Interviewer: What is the target?

Designer: A CHRD domain-containing protein from Fulvivirga, or possibly one domain of it.

Interviewer: The target sequence is: MKKLLLIVSLIWITSCNEEEEVSDYTGNQVTYDLIQSSDFPIQGTATFRERRDSNIELLIELTGTEGEIEHPAHLHYGDVSTSDAEVAKLLLPVRGTSGKSVTIFNRLNDETLITYNDMLTFDGHIKVHLDGGANKSTILASGNIGSAYTKNPSTGRKDVSDCKME

The starting binder, a nanobody numbered sequentially along its chain, is: EVQLVESGGGVVQPGGSLRLSCAASGSISSIAIMAWYRQAPGKQRELVALINTAGRIRSADSVKGRFTISRVNAKDTVYLQMNSLRPEDTALYYCYMKVLGWDYEEKYWGQGTLVTVSS

Predicted structure:
Amino acid sequence: MKKLLLIVSLIWITSCNEEEEVSDYTGNQVTYDLIQSSDFPIQGTATFRERRDSNIELLIELTGTEGEIEHPAHLHYGDVSTSDAEVAKLLLPVRGTSGKSVTIFNRLNDETLITYNDMLTFDGHIKVHLDGGANKSTILASGNIGSAYTKNPSTGRKDVSDCKME
Amino acid sequence: EVQLVESGGGVVQPGGSLRLSCAASGSISSIAIMAWYRQAPGKQRELVALINTAGRIRSADSVKGRFTISRVNAKDTVYLQMNSLRPEDTALYYCYMKVLGWDYEEKYWGQGTLVTVSS
């Protein structure tokens, strides 16, 4: 095992590669809070970044997750308190071990084309669920985005409605 | 495996009407988005009309006001009522269904039904 020499070489290589790559991102981004929505101490953020290829990148980062579980994540239409809010986009699940999910997209579930600028005024919210089975009604973290956030910033907890798959 | 079976295609004169039907071989319609696509010779496949799980409809500008999509969930069936048909509507029409699960999606295509609009 080349422990010390390999570490030094990797550090040197990464230092030499600084600032030489063309970014995949335009530099536009927005971050929303995902508020603890259950007794589990889980919360974090959702960050929308604009990519140069016109895709949206949605990064969910949660603290307090653990284990080899995948937590389903959904983008919904409407305010986070809306009962039976329709799912606008299935997101990649948040992995328990990392607390992270990255979804790259340019279409909603109904095949509507959507851009980063459209997301800035999107009337919707994000929910992250405990699982897809018996506990799917347990919401770990949630929050308003876009125009729903501007009108009513996320407070999350007891007001969060169950996800409706449609 | 889910299979989609289209019917109702045929030859019709300009200004005529046709009704396309597509039935799924499984009980999926309550959680599926349903649509019709078409492909004319030498062209790419294009969306004609889509109806989501809540019954909201989206249609291509070229067919708006002439074509109406509908669904009957109890029959796992989607319909396309085509009125005021034009020669440019001549195409192979494909049924499309996208099943939305809690954490997955699955897409299904029919084999297509031919619509010919000619004198």

Where does it sit?

Designer: The target site includes strand residues H74, L90 and H129, a loop from R107 to L113 containing acidic D110 and E111, and other loop residues such as P72, E86 and G132. All structures and effects here come from computation, not experiment.

Interviewer: Each design is compared with the best so far, the parent. What does Y96H/W102A do in CDR3?

Designer: The predicted effect is strongly negative, and the binder can no longer be placed reliably. In the parent, Y96 hydrogen-bonds to target E111, while W102 lies against target P72, H74, H129 and their neighbours. Losing that broad aromatic surface is a plausible cause, but the swaps aren't tested separately.

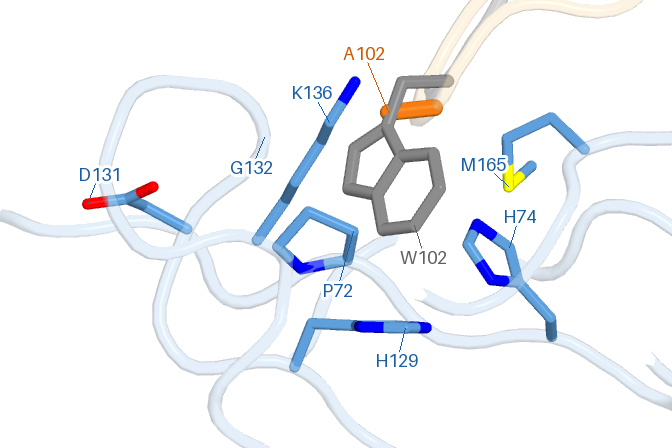
W102A near target P72, H74 and H129, with the old side chain gray, the new one orange and target residues blue. In every panel, a dashed line is a polar contact in that particular model; the text follows the consensus of the predictions, so the two can differ.

Interviewer: And T53V, in CDR2?

Designer: The predicted effect is neutral, so the parent stays. Threonine touches target E166 and hydrogen-bonds to its backbone. Valine, similar in shape but lacking the hydroxyl, only grazes it. That bond seems dispensable, though a new salt bridge from binder R58 to target D110 may compensate.

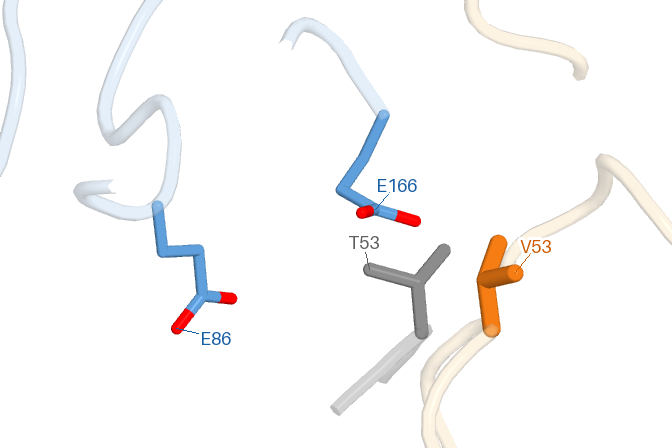
T53V with target E86 and E166.

Interviewer: What about T53F?

Designer: Neutral again in the prediction. The ring finds no lasting partner, and the contact with target E166 disappears, suggesting that it contributes little.

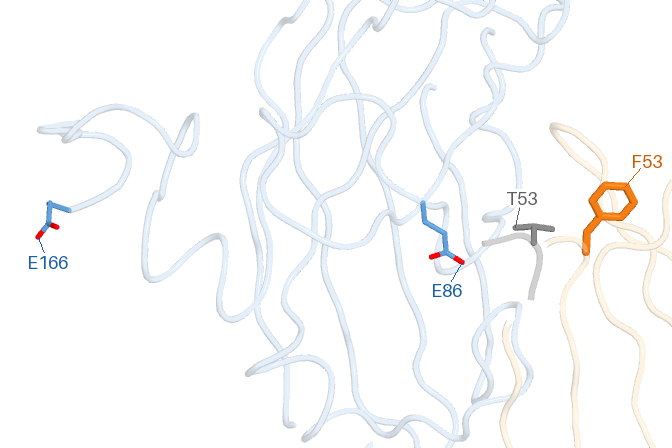
T53F with target E86 and E166.

Interviewer: How does A54Q/R56K fare, also in CDR2?

Designer: Its predicted effect is positive, and it becomes the parent. A54 only brushes target E166, while R56 forms a salt bridge with target E86. Neither replacement keeps a regular contact, and W102 leaves target C163 and M165. The contacts don't explain the gain.

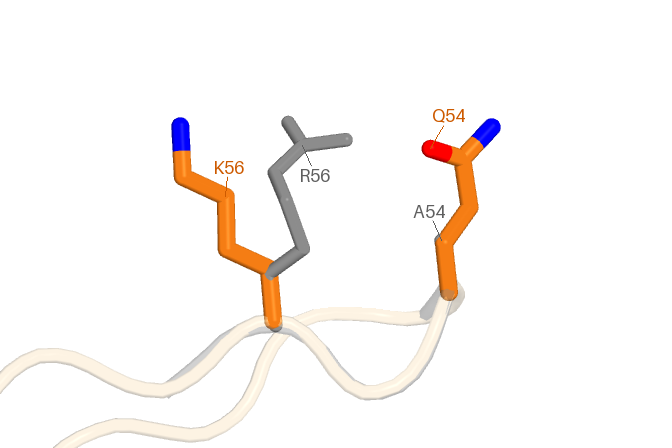
A54Q/R56K, with the old binder laid onto the new pose and no target residue near enough to draw.

Interviewer: What happens with G101K in CDR3?

Designer: The prediction shows a large negative effect. Both residues merely skim target L90. Elsewhere, binder T53 gains a hydrogen bond to target E86, but Y37 loses one to target E111 and R58 loses one to the backbone of target D110. Glycine may allow a loop shape beside W102 that lysine disfavors.

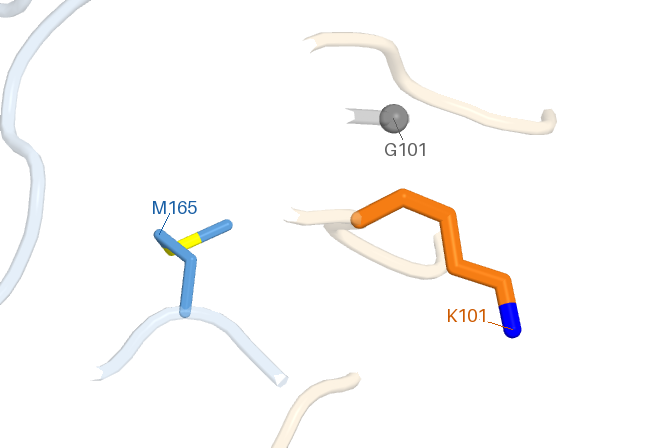
G101K with target M165.

Interviewer: And A32Q/T53K, across CDR1 and CDR2?

Designer: This pair has a positive predicted effect and is carried forward. Neither position holds the target consistently, before or after. Binder W102 picks up target D131, while K98 loses some contact with target N109. Added positive charge might suit this acidic surface, but neither swap can be credited alone.

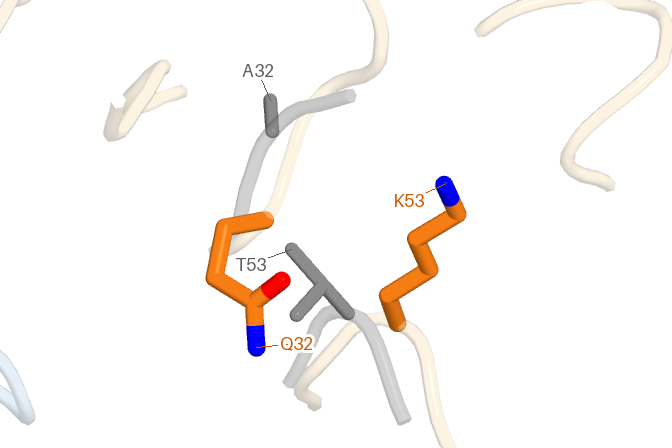
A32Q/T53K, with no target residue near enough to draw.

Interviewer: What does L100I do in CDR3?

Designer: The predicted effect is negative. Leucine rests against target N109, and isoleucine keeps that while also reaching target L90. W102 trades its packing against target D131 for a hydrogen bond to that residue's backbone. Nothing there clearly accounts for the decline.

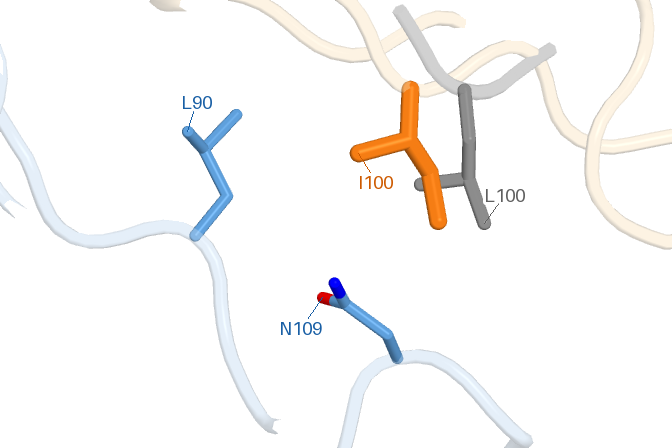
L100I with target L90 and N109.

Interviewer: How about I33A, in CDR1?

Designer: It has a positive predicted effect, making it the new parent. Isoleucine hardly meets target N109 and E111, yet the smaller alanine nestles against E111. Binder Q32 now reaches target N109 and D110, and N52 hydrogen-bonds to the D110 backbone. Removing bulk seems to let the target loop settle closer, even though binder Y37, R58 and Y96 give up hydrogen bonds to it.

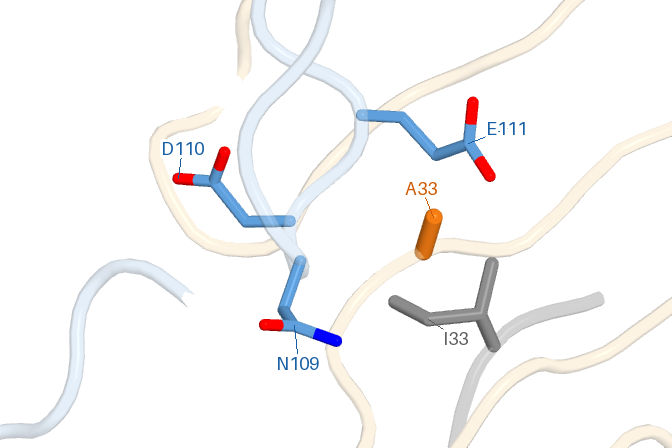
I33A with target N109, D110 and E111.

Interviewer: What follows from Q32R/R58W, in CDR1 and CDR2?

Designer: A strongly negative predicted effect. R32 makes a salt bridge to target E86 and keeps touching D110, but leaves N109. In the parent, R58 lies against target L113 and holds E111 through both a salt bridge and a backbone hydrogen bond, despite the like charge of target R107 nearby. Tryptophan replaces none of this, which may outweigh the new bridge.

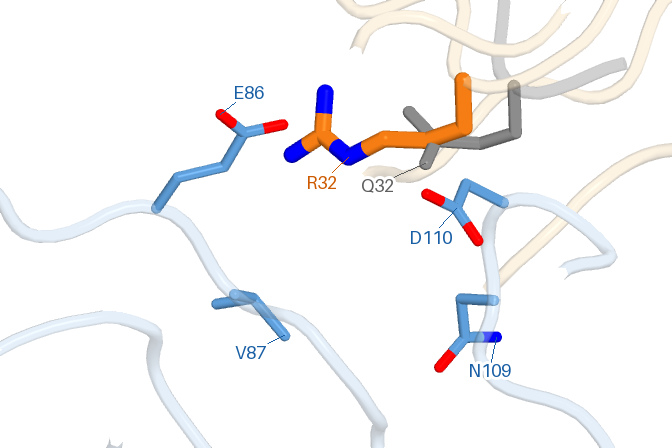
Q32R with target E86, V87, N109 and D110.

Interviewer: And A33R/K98H, in CDR1 and CDR3?

Designer: The predicted effect is sharply negative, with no dependable binding arrangement. Both original residues touch target E111, and K98 also salt-bridges it and hydrogen-bonds to the backbone of target N109. Histidine is shorter and mostly uncharged, while arginine may crowd the space alanine leaves. Either could be responsible.

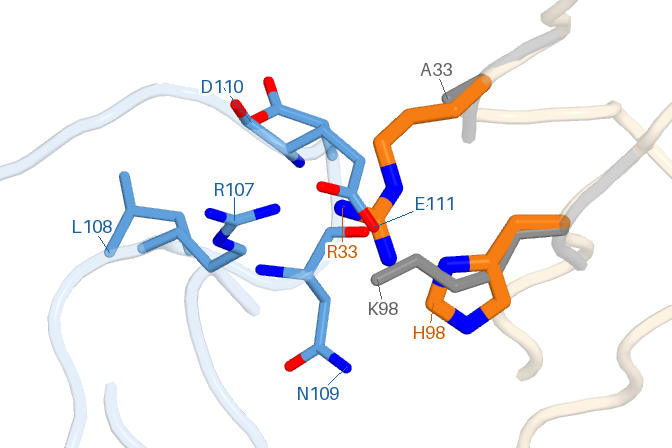
A33R/K98H laid onto the earlier design's pose, with target R107 through E111.

Interviewer: What does L100I do now that the parent carries A33?

Designer: This time the predicted effect is neutral, and leucine stays. It touches target V87, L90 and N109, whereas isoleucine keeps L90 and N109 but misses V87. W102 gains target D131, while Q32 and K53 slip from target D110. The cost of this swap seems to depend on its surroundings, but it helps in neither parent.

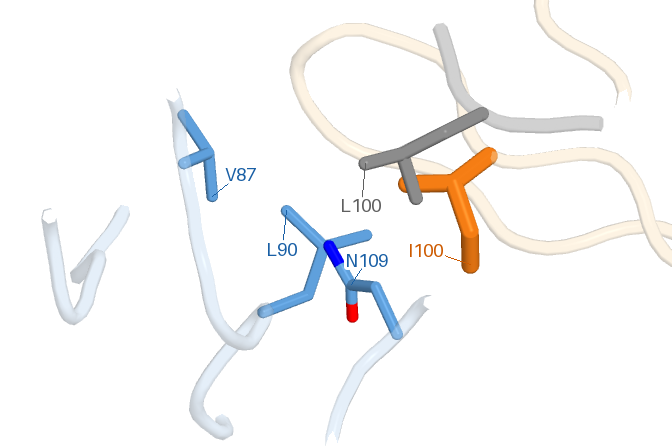
L100I with target V87, L90 and N109.

Interviewer: What about N52M, in CDR2?

Designer: That has a large negative effect in the prediction. Asparagine hydrogen-bonds to target T112 and the backbone of D110. Methionine still touches D110 but makes neither bond. The binder shifts, and despite a new salt bridge from K56 to target D110, Q32 and A33 lose their hold on the loop. The small amide probably helps set the binder's position.

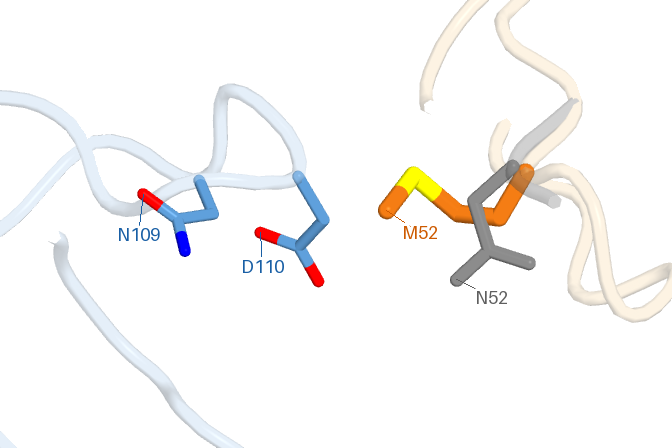
N52M with target N109 and D110, the old binder laid onto the new pose.

Interviewer: And N52K/R58L in the same loop?

Designer: Strongly negative, by prediction. Lysine keeps a hydrogen bond to target T112 and exchanges the bond to the D110 backbone for a salt bridge with that residue. Leucine, however, abandons arginine's contacts with target E111 and L113, and Q32 and K53 lose D110. Again a new charge pair doesn't rescue a design lacking R58, although K52 may itself contribute to the loss.

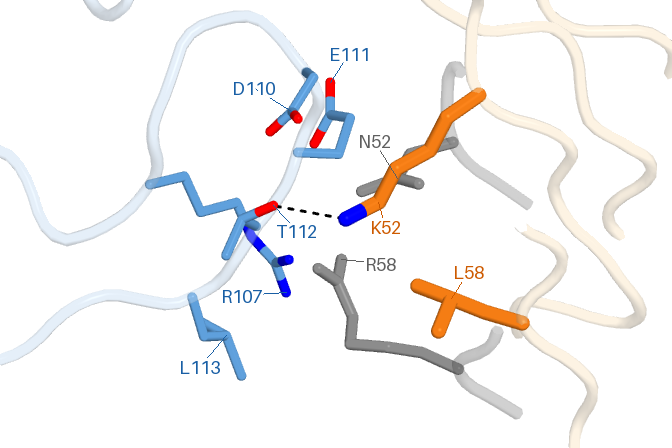
N52K/R58L with target R107 and D110 through L113.

Interviewer: How does L50Y/R58K compare, also in CDR2?

Designer: The predicted effect is heavily negative. Tyrosine touches target E111, as leucine does. Lysine retains arginine's charge but has no stable partner, and N52 loses its bond to the backbone of target D110. Arginine's reach and broad hydrogen-bonding group may matter beyond charge, though tyrosine's bulk could also interfere.

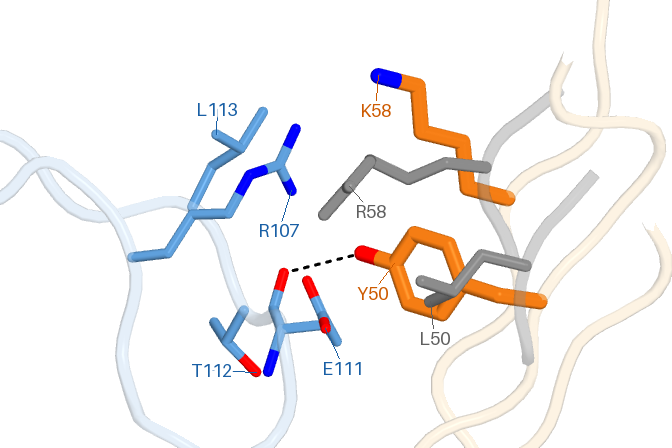
L50Y/R58K with target R107, E111, T112 and L113.

Interviewer: What does E105P do in CDR3?

Designer: Its predicted effect is very negative. Glutamate hydrogen-bonds to target N109, whereas proline touches target L90. Binder Y104 gains target L92 and P93, but D103 loses P72 and H74. Proline restricts the backbone, so it may reshape CDR3 as well as removing a bond.

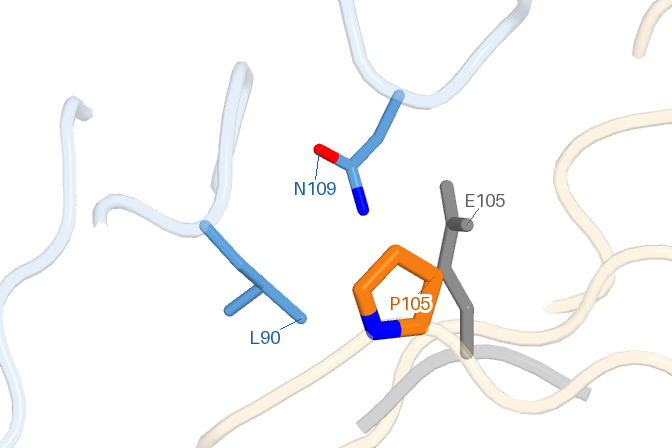
E105P with target L90 and N109.

Interviewer: And A33R/N52K, across CDR1 and CDR2?

Designer: Here the predicted effect is strongly negative, and no trustworthy placement emerges. Long, charged side chains replace the alanine against target E111 and the asparagine bonded to target D110 and T112. Both designs containing R33 end this way, which suggests crowding, but neither isolates it.

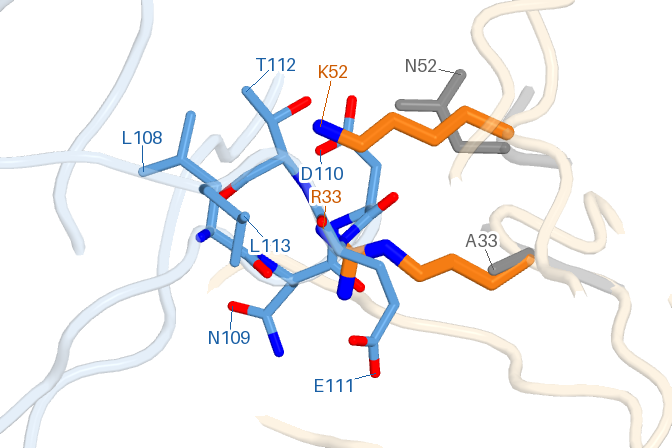
A33R/N52K laid onto the earlier design's pose, with target L108 through L113.

Interviewer: What about D103E, in CDR3?

Designer: The negative predicted effect is large. Aspartate touches target P72 and hydrogen-bonds to H74. Glutamate stays against P72 but loses the bond, and W102 loses P72. The charge is unchanged, so the extra carbon probably spoils a close geometric fit.

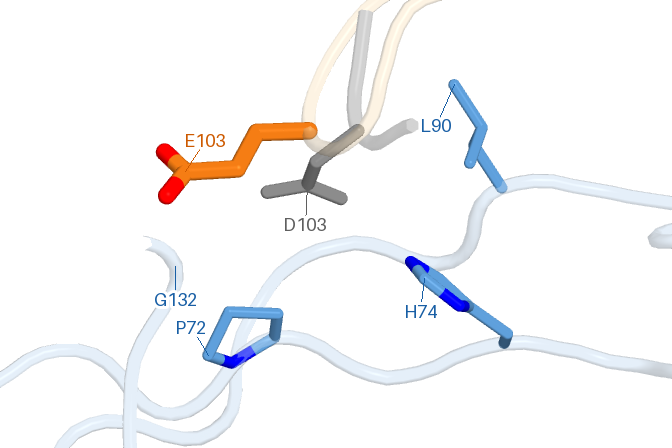
D103E with target P72, H74, L90 and G132.

Interviewer: Which design is best overall?

Designer: The one carrying A32Q/I33A/T53K/A54Q/R56K. Its predicted effect relative to the start is strongly positive, and its interface is modelled with confidence. In it, K53 forms a salt bridge with target E86 and touches D110.

Its sequence is: EVQLVESGGGVVQPGGSLRLSCAASGSISSIQAMAWYRQAPGKQRELVALINKQGKIRSADSVKGRFTISRVNAKDTVYLQMNSLRPEDTALYYCYMKVLGWDYEEKYWGQGTLVTVSS

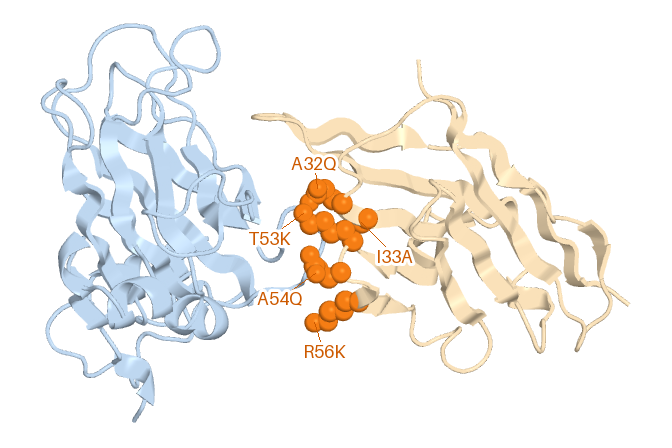
The final complex, with the target pale blue, the binder pale orange and side chains that differ from the start as orange spheres.

Interviewer: So what does this target want from a binder?

Designer: The predictions favor a close fit at two patches. Around the target's N109 to L113 loop, they favor small A33, hydrogen-bonding N52, and positively charged R58 and K98 paired with E111, supported by Q32, L50 and K53. Around target P72, H74 and H129, they favor aromatic W102 and short, acidic D103. Between the patches, hydrophobic L100, flexible G101 and hydrogen-bonding E105 are worth keeping. The evidence for L50, R58, K98 and W102 is less direct, since each changes only alongside another swap.

The predictions argue against bulk at binder position 33, methionine at 52, lysine at 101, a longer acid at 103 and proline at 105. Although the site is acidic, extra positive charge appears to be no substitute for side chains that fit.